How does a protein grip a surface where greasy side chains sit right beside charged and polar ones? It has to cover the nonpolar parts without stripping water from groups it cannot offer a new partner. That is the problem posed by a largely helical site on the Enhancer of mRNA-decapping protein 4 C-terminal domain-containing protein from Euphyllophyta, approached here with a nanobody. Every structure and binding outcome below comes from computation, and none from measurement.

Target sequence: MCPAIFQVEAPLDPMKELSRLLSEHKFDEAFTVALQRSDVSIVSWLCSQVDLRGLCTMAPVPLNQGVLLALLQQLAVDIGTETSRKIQWMTDVAMAINPTDQVIAIHVRPIFEQVYAKLAHHRSLPTTSPLDNSNLRLLMHVINSVLLSYK

Starting nanobody: EVQLVESGGGLVQPGGSLRLSCAASGFSSDGYREYWVRQAPGKGLEWVATINVNHGRTYYVDSVKGRFTISRDNAKKSLYLQMNSLRAEDTAVYYCARETPEFQGTDILEGDSAYRGQGTLVTVSS

Backbone model:
């Protein structure tokens, strides 16, 4: 389906706005704006413009937990495009999520279950490369490590 | 030049415990995340556990959660895996691995591009 493509064709220049926010070190705001556009290509572009692993390994992480959870969910929606990069980004994001954070705690289980199912489905497709299959397996175990805490 | 050396493996009975260690040298920087992976006889590499170097959060494969504990001594930059309630299916060569700018977490399972040591054998048998 192409609704995100039609939004990218709008006269607005979202990359210019996002680039400005990044230059001001407003990472949380930049990801919030990108996620609200319903266009995974803009989110993917933003992930490519930052040191996402660096951000996700900071203490504290400079991204809101709700932003991290939404980012994980949205990257999984179109995992078949830019798959290798999205797997790496999703792994970084998943390991930065605090499942007991009160802002997101009630949402973590259902979203992680949804993401897990999408990854498992993609891993089963004949078009998924052997490298991506191995990396998806690792990501799926990271997600399930969190899910098992709910018993 | 860069080197990871695992130790602490051995023969143990089911229900027993072992503590694995990993010493790292020659790296130009600290890693982002450190891993234990294992390879059972005739099988591929399996991810076991990860610790984030900066904030200390840990992650485990389903089959070891509650039995194994990954930890790190930040001063010595040594990685450990405490293995309790061992089972026959835990028999494997255990490797530590380090994520660096050159080696990502998802690359560690490839075997041909991962930074990992020579491994230490754990045998769980009556």
């Amino acid at each position: 389906m192409c609704p995100a493509i039609f939004q990218v064709e709008a006269p607005l220049d979202p990359m210019k706005e996002l680039s400005r926010l990044l230059s001001e070190h407003k990472f949380d705001e930049a990801f919030t704006v990108a996620l609200q556009r319903s266009d995974v290509s803009i989110v993917s572009w933003l992930c490519s413009q930052v040191d996402l692993r660096g951000l996700c390994t900071m203490a504290p992480v400079p991204l809101n937990q709700g932003v991290l959870l939404a980012l994980l969910q949205q990257l999984a929606v179109d995992i078949g495009t830019e798959t290798s990069r999205k797997i790496q980004w999703m792994t970084d994001v998943a390991m930065a999520i605090n499942p007991t954070d009160q802002v997101i705690a009630i949402h973590v289980r259902p979203i992680f279950e949804q993401v897990y199912a999408k990854l498992a489905h993609h891993r089963s497709l004949p078009t998924t490369s052997p490298l991506d299959n191995s990396n998806l397996r690792l990501l799926m175990h990271v997600i399930n490590s969190v899910l098992l805490s709910y018993k | 030049e860069v080197q990871l050396v695992e130790s602490g493996g051995g023969l143990v009975q089911p229900g027993g415990s072992l503590r694995l260690s990993c010493a790292a040298s020659g790296f130009s920087s600290d890693g982002y995340r450190e891993y234990w992976v294992r390879q059972a006889p005739g099988k591929g590499l399996e991810w076991v556990a990860t610790i984030n170097v900066n904030h200390g959060r840990t992650y485990y494969v389903d089959s070891v959660k509650g039995r194994f504990t990954i930890s790190r001594d930040n001063a010595k930059k040594s990685l450990y895996l405490q293995m309790n309630s061992l089972r026959a299916e835990d028999t494997a060569v255990y490797y530590c691995a380090r994520e660096t700018p050159e080696f990502q977490g998802t690359d560690i399972l490839e075997g041909d591009s991962a930074y990992r040591g020579q491994g230490t054998l754990v045998t769980v048998s009556s």

Residues are numbered sequentially along each chain, without an antibody numbering scheme. Each mutant is made from, and compared with, the baseline: the best design so far. All mutations are in the nanobody.

What does R57K, a swap of positive side chains in CDR2, do?

Result: The mutant ranks about the same, so the baseline stays. R57 only grazes the target from M95 to N98, and lysine is similarly peripheral, brushing I97 and P99. Nearby, nanobody Y59 trades target V142 for V146. So light a contact probably leaves little to lose.

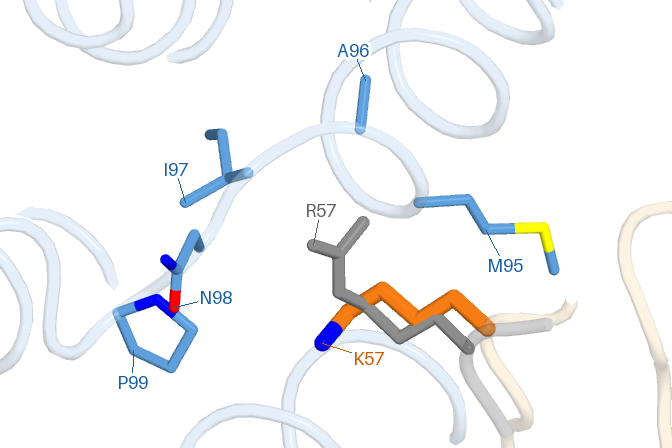
R57K near target M95, A96, I97, N98 and P99, with the old side chain gray, the new one orange and target residues blue. The close-ups each come from a single predicted structure, whose polar contacts are dashed; the description keeps to bonds found in a majority of the models.

How does E99D, which shortens an acidic side chain in CDR3, fare?

Result: Predicted stability is essentially unchanged, and E99 stays. Either acid lies against target R53 and forms a salt bridge with it, suggesting that this pairing tolerates a shorter reach. Nanobody L109 also picks up contact with target S134.

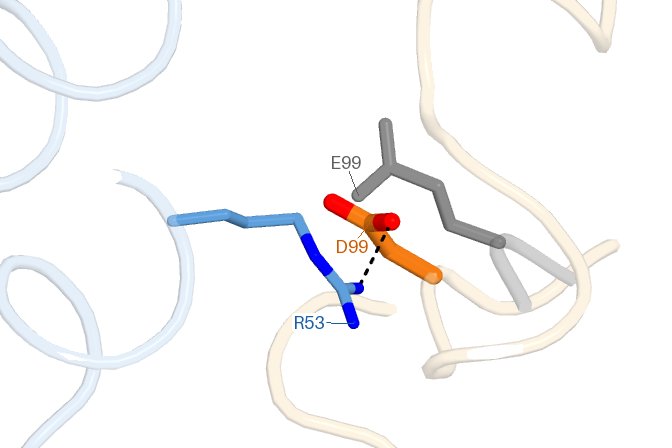
E99D beside target R53.

What happens when R33K in CDR1 is combined with R57K?

Result: The pair ranks far worse and is dropped. In the baseline, R33 forms a salt bridge with target D92 and rests against M95, despite lying near the target's positive R53. The mutant cannot be placed reliably, so its contacts are unknown. Since R57K alone is neutral, suspicion falls on R33K. Lysine keeps the charge, but may lack the reach and hydrogen-bonding geometry of arginine.

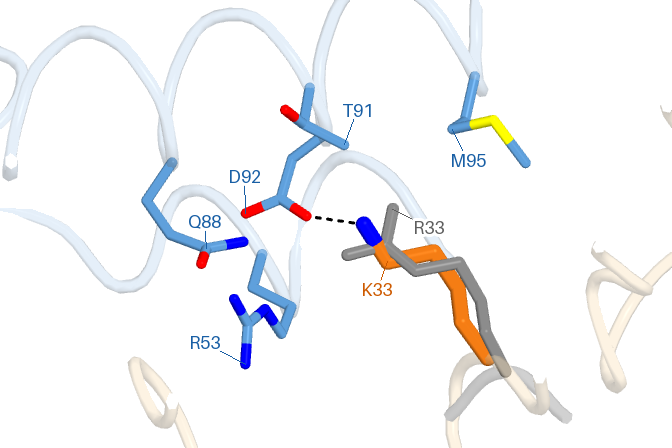
R33K with target R53, Q88, T91, D92 and M95.

Does L109Q, putting a polar amide into CDR3, change the ranking?

Result: It ranks about level with the baseline and is not kept. Leucine's nonpolar contact with target L138 gives way to a hydrogen bond with S134. Meanwhile, nanobody H55 gains a hydrogen bond to the backbone of target M58 and contact with target V61. The gains and the loss may simply cancel.

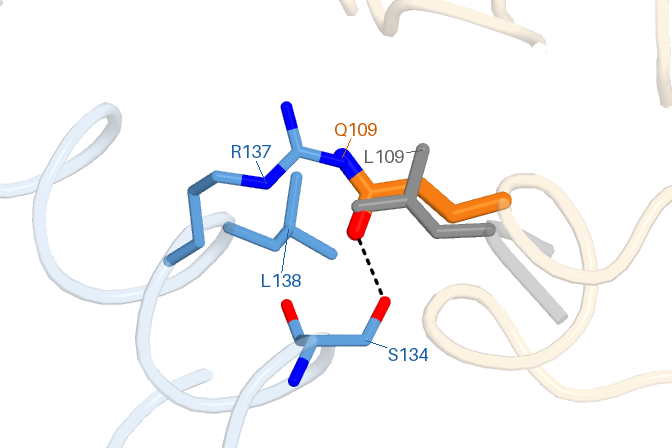
L109Q with target S134, R137 and L138.

What about F103N, which exchanges a CDR3 aromatic ring for a small amide?

Result: This mutation is predicted to stabilize the complex, and it enters the baseline. F103 has no consistent partner on the target, and N103 only skims target R53. Elsewhere, nanobody H55 gains a hydrogen bond to the backbone of target C56, while L109 loses target L138. These contacts do not clearly explain the gain, though removing an unused hydrophobic ring might let the loop settle differently.

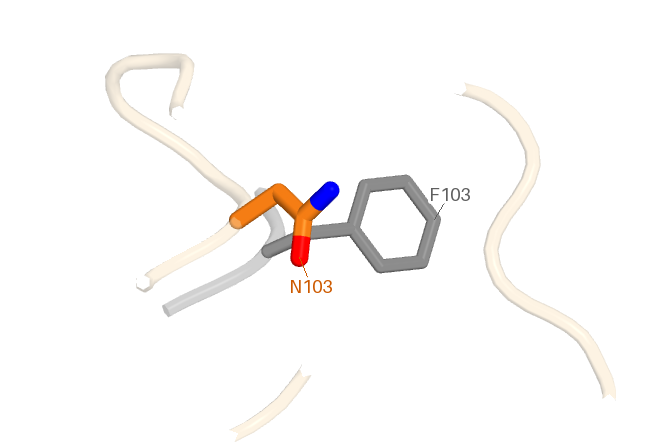
F103N, with no target residue close enough to be drawn.

How does Y32H, giving CDR1 a smaller and more polar ring, compare?

Result: It ranks worse, so Y32 stays. Both rings lie against target R53 and T57, and histidine even adds a hydrogen bond to T57. Tyrosine's broader surface may be worth more than that bond, which has to compete with bonds to water.

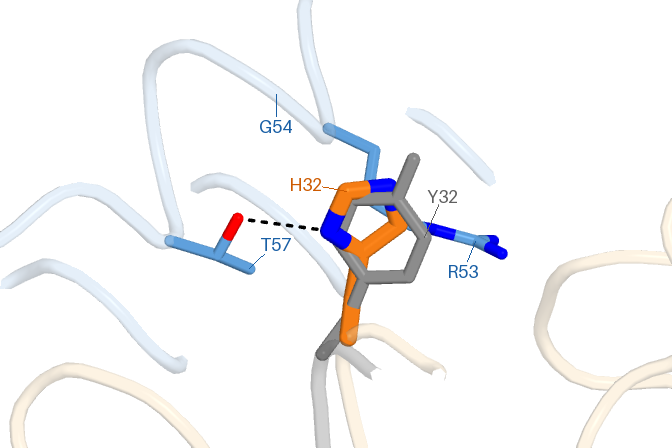
Y32H with target R53, G54 and T57.

What comes of pairing Y32F with D107N in CDR3?

Result: Together they are predicted to destabilize the complex, and neither is kept. F32 preserves the contacts with target R53 and T57. Where D107 has no lasting contact, N107 meets target L131 and hydrogen-bonds to N135, and nanobody E110 gains a bond to target S134. However, nanobody Y59 and Y60 lose their hold on target S145, and K65 loses target L148. Those losses may outweigh the gains, but neither mutation can be singled out.

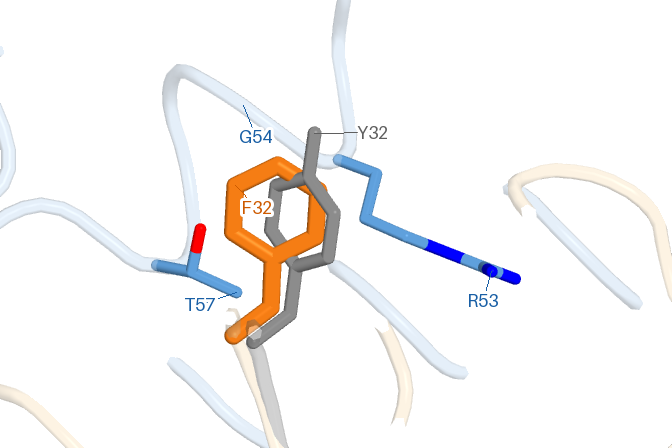
Y32F with target R53, G54 and T57.

How does CDR2 respond to N54Y together with Y59L?

Result: This mutant ranks far worse and is set aside. In the baseline, N54 hydrogen-bonds to the backbone of target T57. Y59 bonds to the backbone of target M95 while nestling against M95, V142, S145 and V146. No dependable bound structure emerges for the mutant. Leucine lacks tyrosine's hydroxyl and a ring at 54 could crowd the target, so either or both might be responsible.

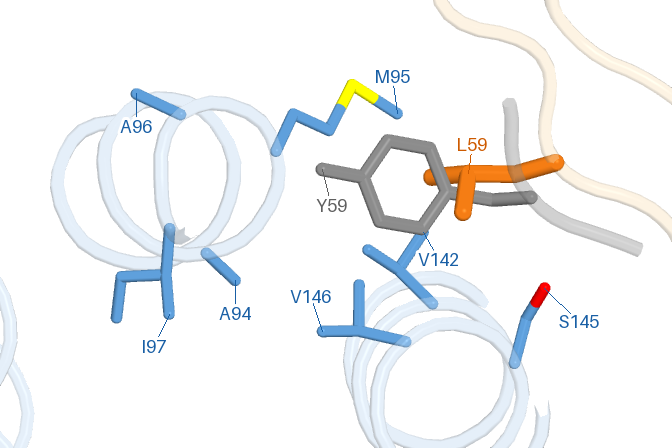
Y59L with target A94, M95, A96, I97, V142, S145 and V146.

What is the effect of Q104F and D107I, which make CDR3 more hydrophobic?

Result: The combination ranks worse, leaving the baseline in place. F104 leans on target R53 as glutamine does, and position 107 still has no consistent partner. New contacts from nanobody Y32 to target G54, and from D62 to target H141, do not rescue it. The added nonpolar surface plausibly finds no matching patch to cover.

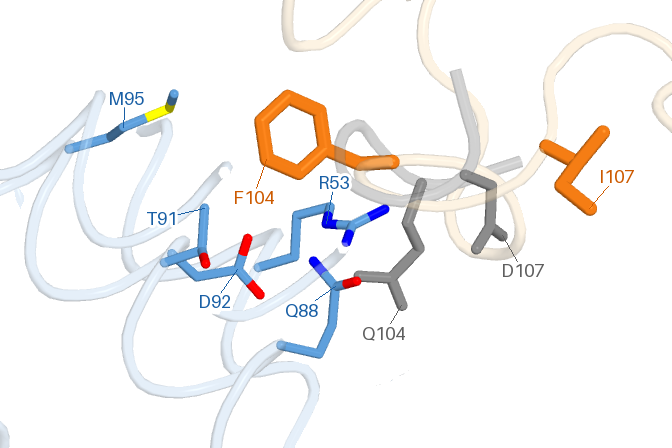
Q104F and D107I with target R53, Q88, T91, D92 and M95.

And what of G105F with T106G, adjacent mutations in CDR3?

Result: This mutant ranks far better and becomes the baseline, retaining F103N. Before the change, G105 has no regular contact and T106 sits against target T91 and L138. Afterward, F105 spans T91, M95 and L138, while G106 only brushes Q88, N135 and L138. Nanobody L109 also regains target L138. The ring probably covers this largely nonpolar patch more fully, with glycine perhaps giving it room, although this mutant cannot separate their contributions.

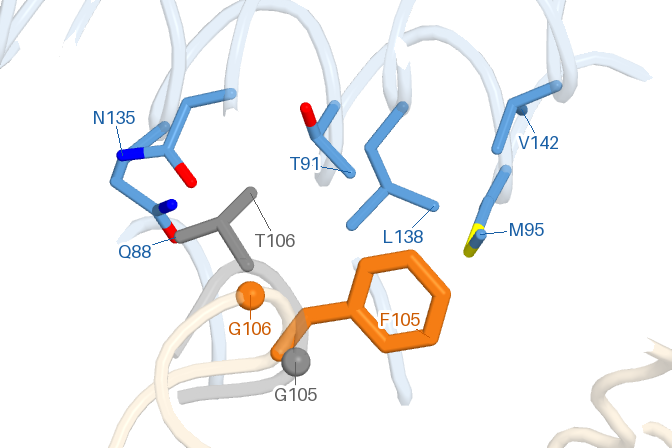
G105F and T106G with target Q88, T91, M95, N135, L138 and V142.

Where does Y32Q, replacing the CDR1 ring with a flexible amide, rank?

Result: It ranks worse and is not carried forward. Glutamine keeps contact with target T57 but loses R53. Nanobody R33, E99 and the backbone of P101 make new contacts with R53, apparently without compensating. Together with Y32H, this suggests that a large aromatic side chain suits the position.

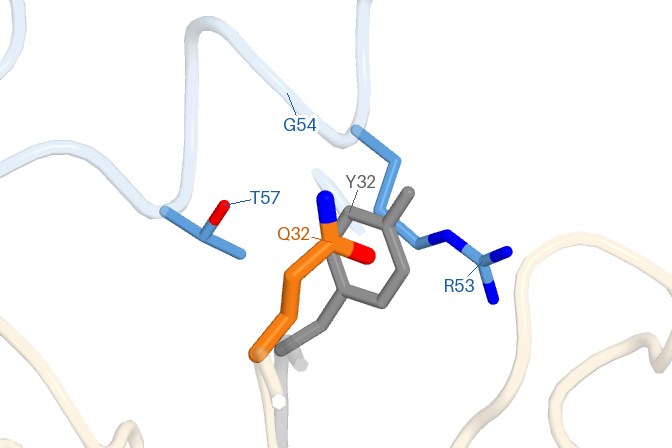
Y32Q with target R53, G54 and T57.

What follows from R33P in CDR1 plus I108D in CDR3?

Result: The pair is predicted to destabilize the complex greatly and is rejected. The nanobody now sits differently on the target. R33's salt bridge to target D92 and its contacts with T57 and M95 are gone, and proline merely grazes S134 and N135. Position 108 has no persistent contact in either form. Losing arginine is a plausible cause, but proline's rigid backbone or the new charge at 108 could also disturb the loops.

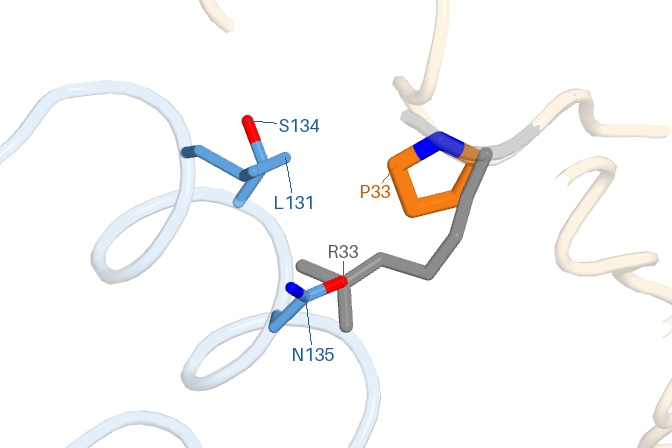
R33P near target L131, S134 and N135, with the old binder laid onto the new pose.

What does F105I, trading an aromatic side chain for a branched one in CDR3, do?

Result: The mutant ranks worse, so F105 remains. Isoleucine still touches target L138 but misses T91 and M95, and nanobody Y59 loses target S145 and V146. With G106 held constant, this comparison supports a role for phenylalanine itself. Spanning the patch seems to take size and shape as well as hydrophobicity.

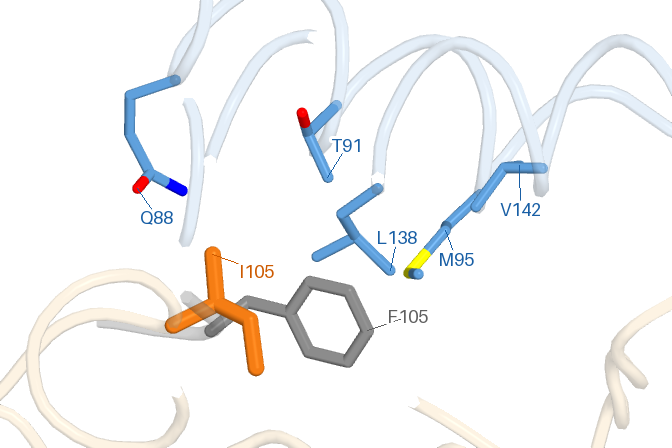
F105I with target Q88, T91, M95, L138 and V142.

How does T50S, which removes a methyl group in CDR2, turn out?

Result: It is predicted to destabilize the complex, and T50 is retained. Threonine presses against target M95, whereas serine hardly reaches it. Nanobody Y59 also loses its hydrogen bond to the M95 backbone and its contact with target S145, and takes over target V142 from W47. The methyl group may both cover M95 and help keep neighboring side chains in position.

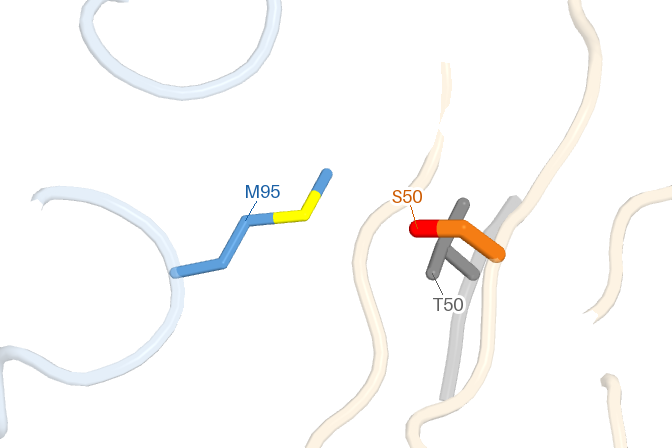
T50S beside target M95.

What happens with R33M in CDR1 and Y59S in CDR2?

Result: They rank far worse, and the baseline holds. Both new side chains still touch target M95, but M33 loses T57 and the D92 salt bridge, while S59 loses S145, V146 and the bond to the M95 backbone. Framework residues W47, V61 and K65 also lose contact with target V142, H141 and L148, respectively. The damage cannot be apportioned, but merely touching M95 appears insufficient.

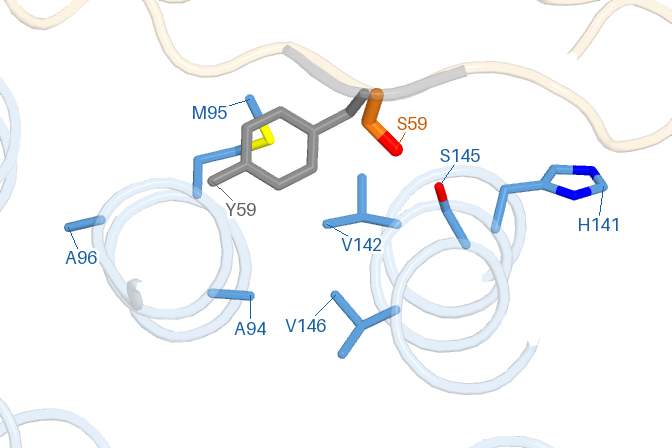
Y59S with target A94, M95, A96, H141, V142, S145 and V146.

The best design overall carries F103N, G105F and T106G. It ranks far better than the starting nanobody, and its interface is predicted with confidence.

Final nanobody: EVQLVESGGGLVQPGGSLRLSCAASGFSSDGYREYWVRQAPGKGLEWVATINVNHGRTYYVDSVKGRFTISRDNAKKSLYLQMNSLRAEDTAVYYCARETPENQFGDILEGDSAYRGQGTLVTVSS

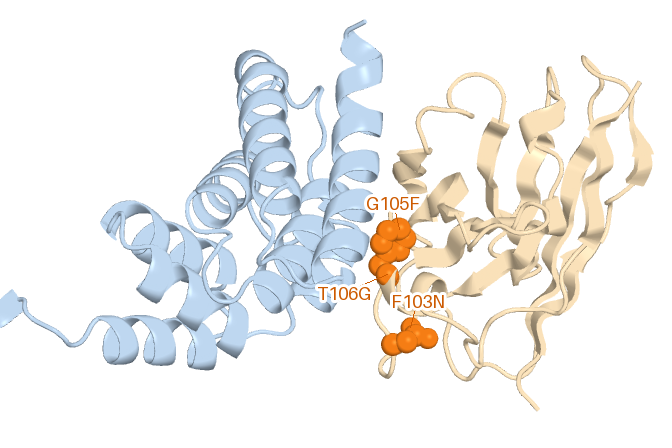
The whole final complex, with the target pale blue, the binder pale orange and side chains that differ from the start shown as orange spheres.

For this target, the predictions favor a well-covered nonpolar center with polar partners around it. Phenylalanine at nanobody position 105, accompanied by glycine at 106, spans target T91, M95 and L138, while threonine at 50 adds cover for M95. Tyrosine is preferred at 32, against target R53 and T57, and asparagine over phenylalanine at 103. Arginine at 33 pairs with target D92, and tyrosine at 59 combines packing with a bond to the target backbone. Every mutant altering either ranks far worse, though each also carries another mutation. The framework contacts along target L138 to L148 look worth preserving, but the residues making them are never mutated here.

There is more freedom at nanobody positions 57, 99 and 109, where lysine, aspartate and glutamine, respectively, are tolerated in the starting design. The predictions argue against shrinking the side chains around target M95, adding hydrophobic groups with no nonpolar partner, or accepting a new hydrogen bond at the expense of existing packing.